# Fitting a nanobody to phosphocarrier protein HPr

How can a binder cover greasy side chains without stranding the charged and polar groups beside them? This largely helical site on HPr, a phosphocarrier protein from an Acholeplasmataceae bacterium, poses that problem. All structures and binding outcomes here are computed predictions, not measurements.

Target: MRFVVINEKGIHARPAMEIVLYANKFEEEISIEADNRKVDVKSILGLMSLGMYKGQEFTVYVKGPNEEEVMKKIETLLVGNGLAKRI

Starting nanobody: QVQLQESGGGLVQAGGSLRLSCAVSGSGSRVKALDWYRQAPGKQRELVASLLSSGDTAYADSVKGRFTITRDNAKNTVYLQMNSLKPEDTAVYYCHAEATGLYDPRKLYKYWGQGTQVTVSS

This is the structural model for those sequences.
């Protein structure tokens, strides 16, 4: 599932920590790929290393028993908090 | 090698308080994030609190307002102050660190402590 960052300050430390906290609720593997780098969303240093700014396109991957349900929950988090929109 | 050693766990009645400690020692990487996880019997390990080297903190919703993560740089120790404890907080609590390599900051390392048991009785 592909997204674009719409938050004015991008995915800086505060939003990154919130994403990591939420992702850690699920047993599924959750990854983000941007600019040919793929990182574990459950790792705060991993997620912040992407340096995502407003307008950055990225892809979310979910793998596991409830991957479709978890993907929808991640979308709701990103869109509902005004961090990104689906493209 | 970075090493993490937890202490301060124990048995406490509901409504009580505990402070967990995690001593950070060793070398070989630059620690950039320190976290507390917990794992209750039969459940997945969950992230409870996180502290970045910048000083930024974040907490799981289940513990916000009750738990506080802090660091004493002089002692190289991170703490988890747990107040208003509930039976649902019963778990093994793990200290966790994320670090970058000394010579290659693109290398990421994760370290785990051995865990300390917290039991909250009703």
């Amino acid at each position: 599932m592909r997204f674009v960052v719409i938050n004015e300050k991008g995915i800086h430390a505060r939003p990154a920590m919130e994403i990591v906290l939420y992702a850690n609720k699920f047993e599924e593997e959750i990854s983000i790929e941007a600019d040919n780098r793929k990182v574990d969303v459950k790792s705060i240093l991993g997620l912040m290393s992407l340096g995502m700014y407003k307008g950055q396109e990225f892809t979310v991957y979910v793998k596991g028993p409830n991957e479709e349900e978890v993907m929808k929950k991640i979308e709701t988090l990103l869109v509902g908090n005004g961090l990104a929109k689906r493209i | 090698q970075v090493q993490l050693q937890e202490s301060g766990g124990g048995l406490v009645q509901a409504g009580g308080s505990l402070r967990l400690s995690c001593a950070v020692s060793g070398s070989g990487s630059r620690v950039k994030a320190l976290d507390w996880y917990r794992q209750a019997p039969g459940k997945q390990r969950e992230l409870v609190a996180s502290l970045l080297s910048s000083g930024d903190t974040a907490y799981a919703d289940s513990v916000k307002g009750r738990f506080t993560i802090t660091r004493d740089n002089a002692k190289n120790t991170v703490y988890l102050q747990m107040n208003s404890l509930k039976p649902e907080d019963t778990a093994v609590y793990y200290c966790h660190a994320e670090a970058t390599g000394l010579y290659d900051p693109r290398k990421l390392y994760k370290y785990w402590g051995q865990g300390t048991q917290v039991t909250v009785s009703s």

Numbering is sequential along each chain, not by antibody convention. Swaps are always in the binder, and each step is compared with the working design, the best so far.

## Step 1

Q: Binder Ala33 and Ala99 graze target Ile44 and Leu45, respectively. Could p.Ala33Leu with p.Ala99Pro boost binding?

A: No, predicted binding falls sharply, and no reliable pose emerges. Leucine may crowd the interface, or proline may distort CDR3.

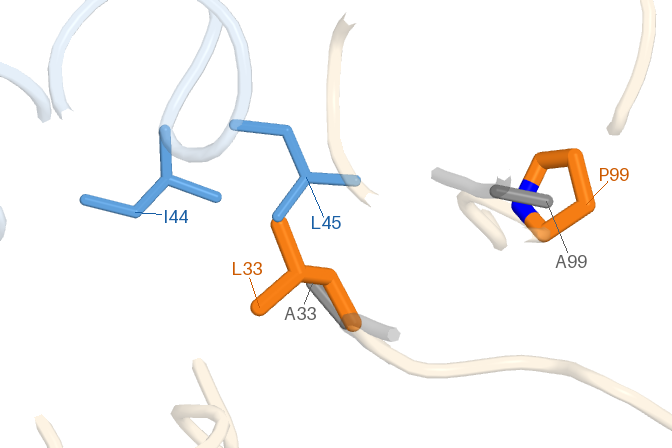
Swaps p.Ala33Leu and p.Ala99Pro overlaid on the earlier pose near Ile44 and Leu45, with old side chains gray, new ones orange and target residues blue. Dashes in these pictures mark polar contacts in a single prediction; some don't hold up in repeat predictions, and the text doesn't count them.

## Step 2

Q: Binder Ser50, in CDR2, only brushes target Met17. Does p.Ser50Ile loosen the hold?

A: No, the predicted hold becomes firmer, and the swap is kept. Isoleucine rests against target Met17 and Leu21, probably burying greasy surface that small, polar serine cannot cover.

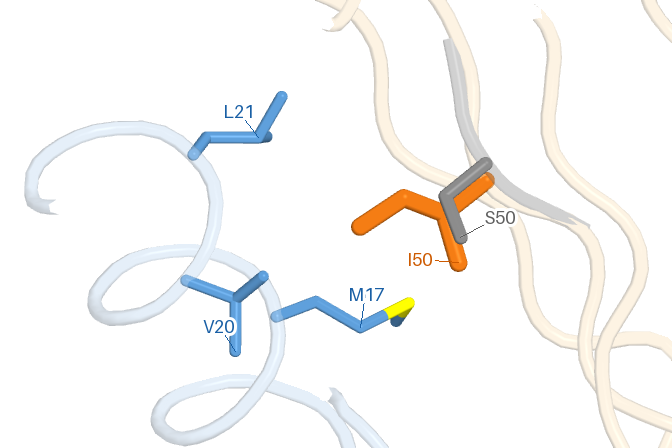
Swap p.Ser50Ile beside target Met17, Val20 and Leu21.

## Step 3

Q: Binder Leu52, in CDR2, nestles against target Met17, Ile44 and Met48. How does p.Leu52Arg stack up?

A: Far behind in predicted binding, with no dependable pose. In this version of the binder, a charge may be hard to accommodate among those nonpolar neighbors.

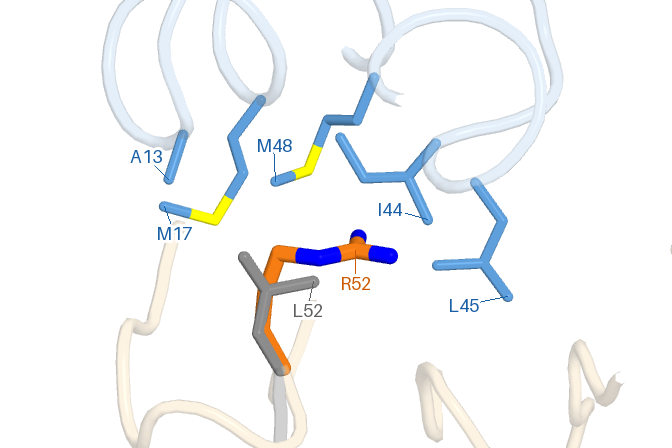
Swap p.Leu52Arg overlaid on the earlier pose near target Met17, Ile44 and Met48.

## Step 4

Q: Binder Ile50 covers target Met17 and Leu21, while Leu108 meets target Leu45. Could p.Ile50Asp with p.Leu108Lys strengthen binding?

A: No, predicted binding drops steeply, leaving no credible pose. Both swaps put charges against greasy surface, and either could be responsible.

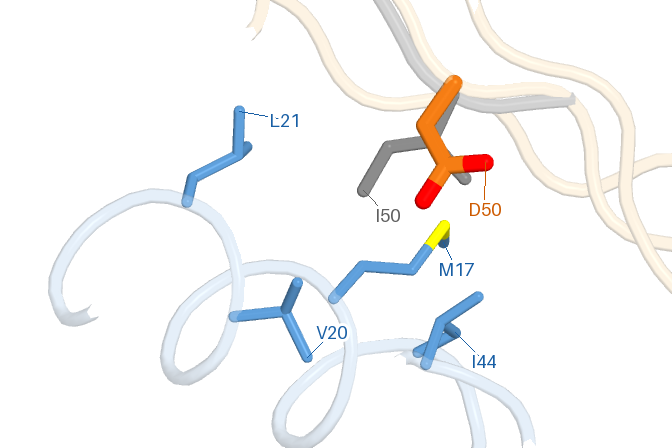
Swap p.Ile50Asp overlaid on the earlier pose near target Met17, Val20 and Leu21.

## Step 5

Q: Binder Leu52 contacts target Met17, Ile44 and Met48. In CDR3, Glu98 hydrogen-bonds to target Ser43 and the backbone of Ile44 and Leu45. Does p.Leu52Asp with p.Glu98Asp weaken the hold?

A: Yes, the predicted hold is much weaker, and the pose is uncertain. Aspartate keeps the charge at 98 but may be too short, while at 52 it sacrifices nonpolar surface.

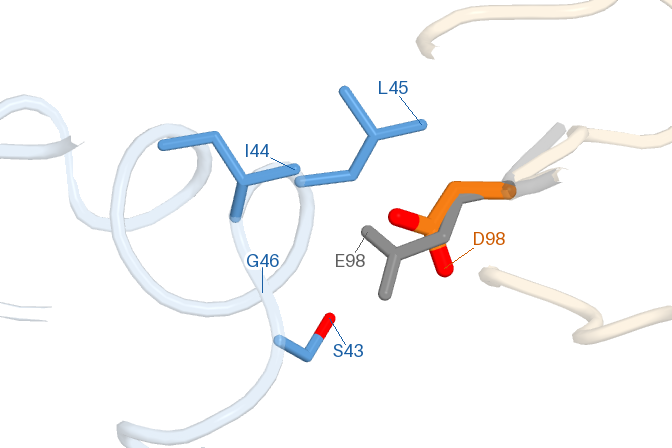
Swap p.Glu98Asp overlaid on the earlier pose near target Ser43, Ile44 and Leu45.

## Step 6

Q: Alongside Glu98's hydrogen bonds, binder Lys110 forms a salt bridge with target Asp40. How does p.Glu98Val with p.Lys110Tyr compare?

A: It trails badly in predicted binding and has no trustworthy pose. Valine's side chain cannot hydrogen-bond and tyrosine lacks a positive charge, so two polar anchors probably disappear together.

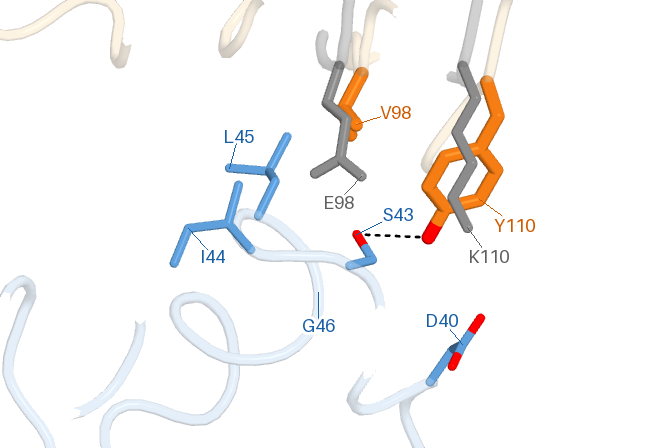
Swaps p.Glu98Val and p.Lys110Tyr near target Asp40, Ser43 and Leu45.

## Step 7

Q: Binder Ala58 lies against target Met17, and Glu98 grips target residues 43 to 45. Could p.Ala58Ser with p.Glu98Tyr improve binding?

A: No, predicted binding is far poorer, without a convincing pose. Tyrosine probably cannot mimic the carboxylate's hydrogen bonds, though serine's added polarity may also matter.

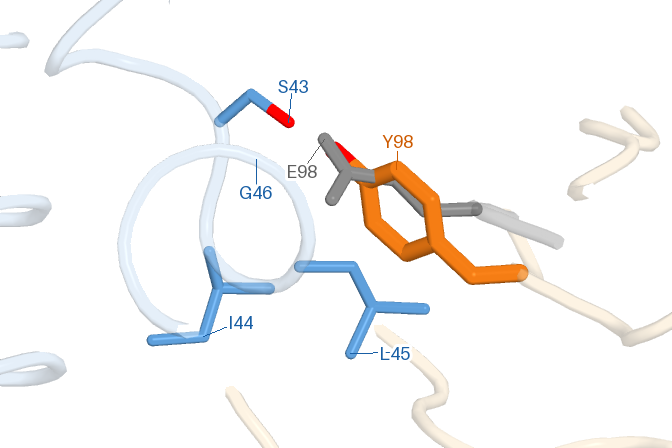
Swap p.Glu98Tyr beside target Ser43, Ile44 and Leu45.

## Step 8

Q: Binder Lys32 and Leu108 lean on target Leu45, while Ala33 grazes Ile44 and Leu45. Does combining p.Lys32Met, p.Ala33Asn and p.Leu108Phe reduce the hold?

A: No, the predicted hold tightens, and all three carry forward. Met32 keeps the contact with target Leu45, Asn33 settles against Ile44, and Phe108 spans Leu45 and Ser49. Binder Thr100 now meets Leu45 too. Fuller coverage of this greasy patch may explain the gain, but no single swap can claim it.

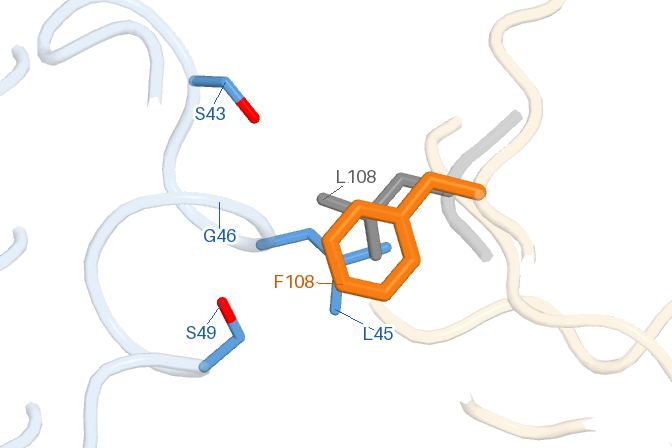
Swap p.Leu108Phe beside target Leu45 and Ser49.

## Step 9

Q: Binder Asp56, in CDR2, lightly touches target Ala13 and Met17. Where does p.Asp56Ser stand against the working design?

A: Far behind in predicted binding. Serine still brushes Met17, but binder Leu52 loses target Met48, and binder Thr57 loses its backbone hydrogen bond to target Arg14. A new salt bridge from binder Asp61 to target Lys25 does not compensate. Asp56 may help position CDR2.

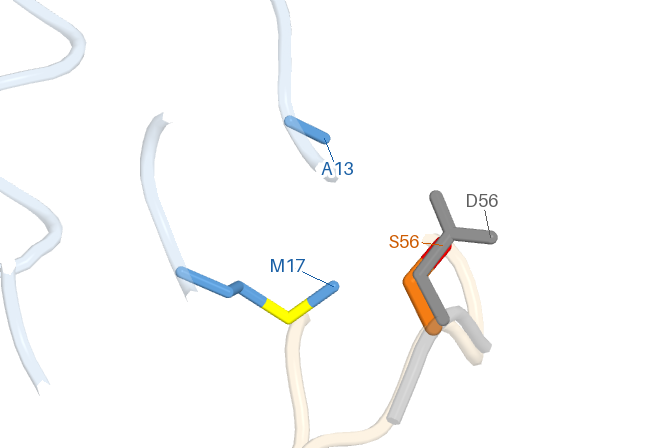
Swap p.Asp56Ser beside target Ala13 and Met17.

## Step 10

Q: Binder Asn33 sits against target Ile44, and Ala58 against target Met17. Could p.Asn33Ala with p.Ala58Gly enhance binding?

A: No, predicted binding declines. Alanine only skims Ile44, and glycine skims Met17 and Leu21. Shrinking both side chains probably loosens the fit.

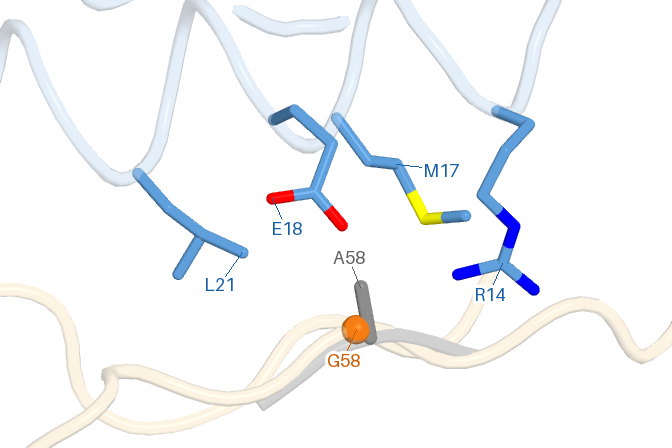
Swap p.Ala58Gly near target Met17 and Leu21.

## Step 11

Q: Binder Leu52 contacts target Met17, Ile44 and Met48, while Ser54 has no steady partner on the target. Does p.Leu52Arg with p.Ser54Glu loosen the hold?

A: No, the predicted hold is firmer, and both swaps stay. Arg52 lies along target Ala13, Met17 and Ile44, presumably using its hydrocarbon stem, and binder Asp56 now presses on Met17. Glu54 makes no lasting target contact. The contacts do not explain the contrast with step 3: Glu54 may balance arginine's charge, or the step 8 swaps may change the setting.

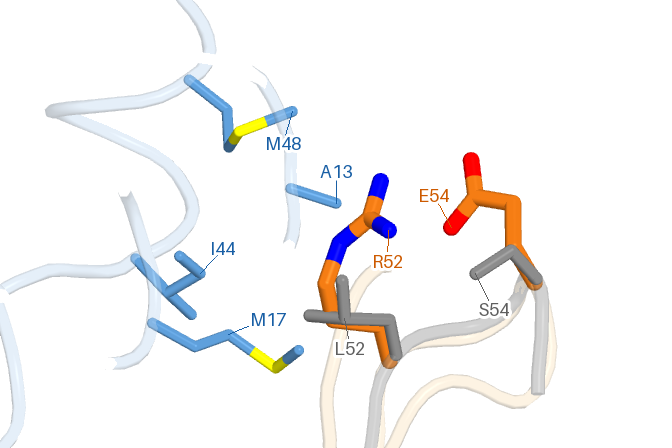
Swaps p.Leu52Arg and p.Ser54Glu near target Ala13, Met17 and Ile44.

## Step 12

Q: Binder Arg52 rests on target Ala13, Met17 and Ile44. How does p.Arg52Tyr measure up?

A: It falls far behind in predicted binding. Tyrosine retains Ala13 and Ile44 but trades Met17 for Met48. A rigid ring may fit less well than the flexible leucine or arginine chains, which both reach Met17.

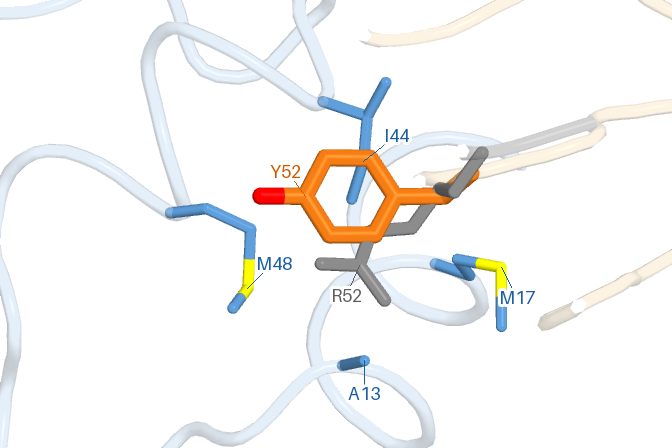
Swap p.Arg52Tyr among target Ala13, Met17, Ile44 and Met48.

## Step 13

Q: Binder Asp56 and Ala58 both contact target Met17. Could p.Asp56Lys with p.Ala58Phe boost binding?

A: No, predicted binding is greatly reduced. Phe58 still meets Met17, but Lys56 finds no steady target partner. Binder Arg52 loses target Met17 and Ile44, and binder Thr57 loses target Arg14. Charge reversal or added bulk may displace CDR2.

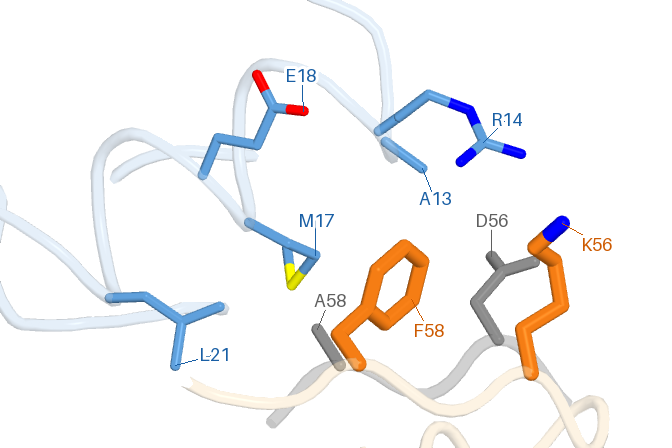
Swaps p.Asp56Lys and p.Ala58Phe near target Arg14, Met17 and Leu21.

## Step 14

Q: Binder Asn33 meets target Ile44, and Ile50 now covers target Met17, Val20 and Leu21. Does p.Asn33Ala with p.Ile50Ser weaken the hold?

A: Yes, the predicted hold is far weaker, with no reliable pose. Both reversions probably uncover nonpolar surface, consistent with step 2 for position 50.

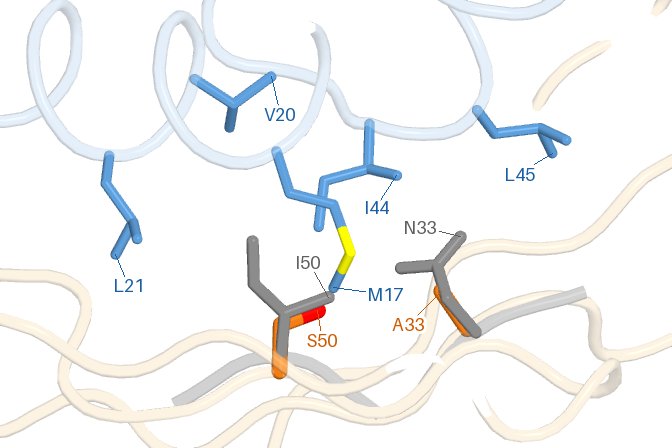
Swaps p.Asn33Ala and p.Ile50Ser near target Met17, Leu21 and Ile44.

## Step 15

Q: Binder Asn33 contacts target Ile44, Thr57 makes a backbone hydrogen bond to Arg14, and Phe108 covers Leu45 and Ser49. How do p.Asn33Arg, p.Thr57Lys and p.Phe108Leu fare together?

A: They lag far behind in predicted binding, and the pose is unresolved. Arginine may crowd Ile44, lysine may repel Arg14, and leucine offers less surface; these effects cannot be separated.

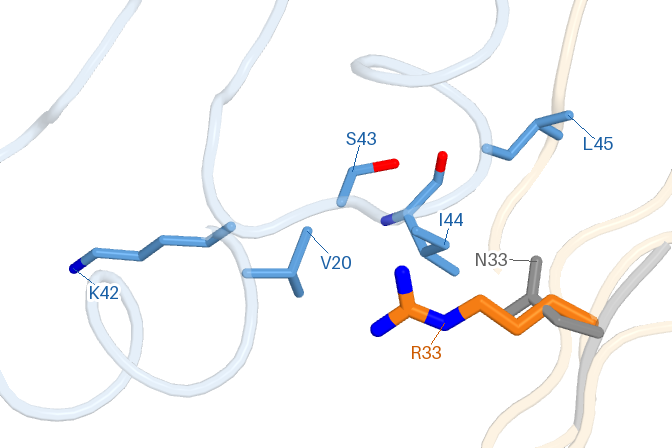
Swap p.Asn33Arg overlaid on the earlier pose near target Ile44 and Leu45.

## Step 16

Q: Binder Asp56 presses on target Met17, and Ala99 grazes target Leu45. Could p.Asp56Arg with p.Ala99Ser improve binding?

A: No, predicted binding plunges, with no dependable pose. Step 9 suggests that losing aspartate could suffice, and a positive charge near target Arg14 may add to the cost.

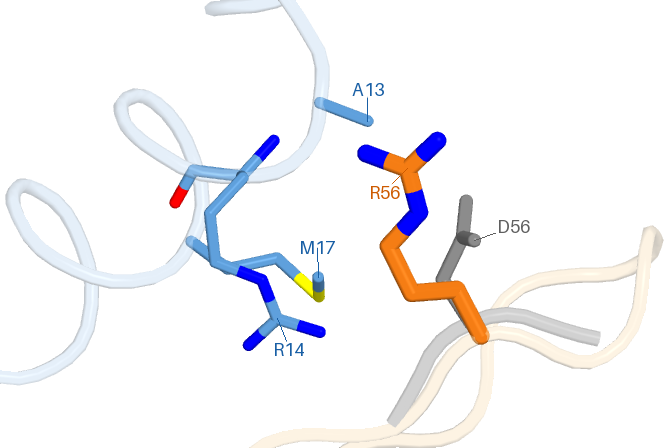
Swap p.Asp56Arg overlaid on the earlier pose near target Arg14 and Met17.

## Step 17

Q: Binder Asn33 meets target Ile44, Phe108 covers Leu45 and Ser49, and Glu54 has no steady target contact. Does combining p.Asn33Ala, p.Glu54Ser and p.Phe108Leu reduce the hold?

A: Yes, the predicted hold is greatly reduced, leaving no credible pose. Thinner packing may be responsible, or Arg52 may depend on Glu54's neighboring charge.

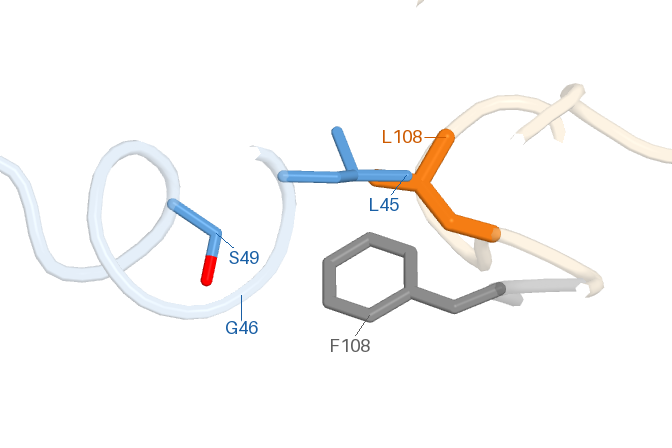
Swap p.Phe108Leu overlaid on the earlier pose near target Leu45 and Ser49.

## The resulting design

The best design comes from step 11 and carries p.Lys32Met, p.Ala33Asn, p.Ser50Ile, p.Leu52Arg, p.Ser54Glu and p.Leu108Phe. Its interface is modelled with confidence, and its predicted binding far exceeds that of the starting nanobody.

Final nanobody: QVQLQESGGGLVQAGGSLRLSCAVSGSGSRVMNLDWYRQAPGKQRELVAILRSEGDTAYADSVKGRFTITRDNAKNTVYLQMNSLKPEDTAVYYCHAEATGLYDPRKFYKYWGQGTQVTVSS

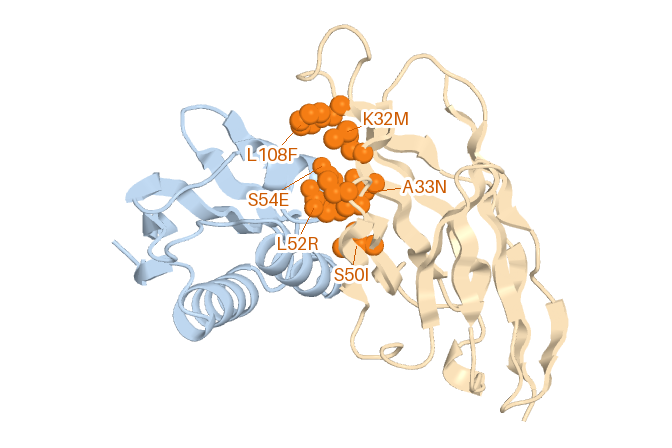
The final complex, with the target pale blue, the binder pale orange and changed side chains as orange spheres.

## What this target wants

The predictions favor covering two greasy patches. Target Met17, Val20 and Leu21 suit a branched, nonpolar Ile50, flanked by binder Leu47 and Ala58. Target Ile44 and Leu45 suit Met32, Asn33 and Phe108, supported as a set. Between the patches, binder position 52 accepts leucine, or arginine alongside Glu54 and that set.

They also favor keeping the binder's polar anchors: Glu98 at target residues 43 to 45, Lys110 at Asp40 and Thr57 at Arg14, although none is swapped alone. Asp56 appears important despite its modest contacts.

The predictions argue against serine at binder position 50, tyrosine at 52 and losing aspartate at 56. Less certainly, because the evidence comes from combined swaps, they discourage charges at 50 or 108, replacing Glu98 and trimming side chains that cover the greasy patches.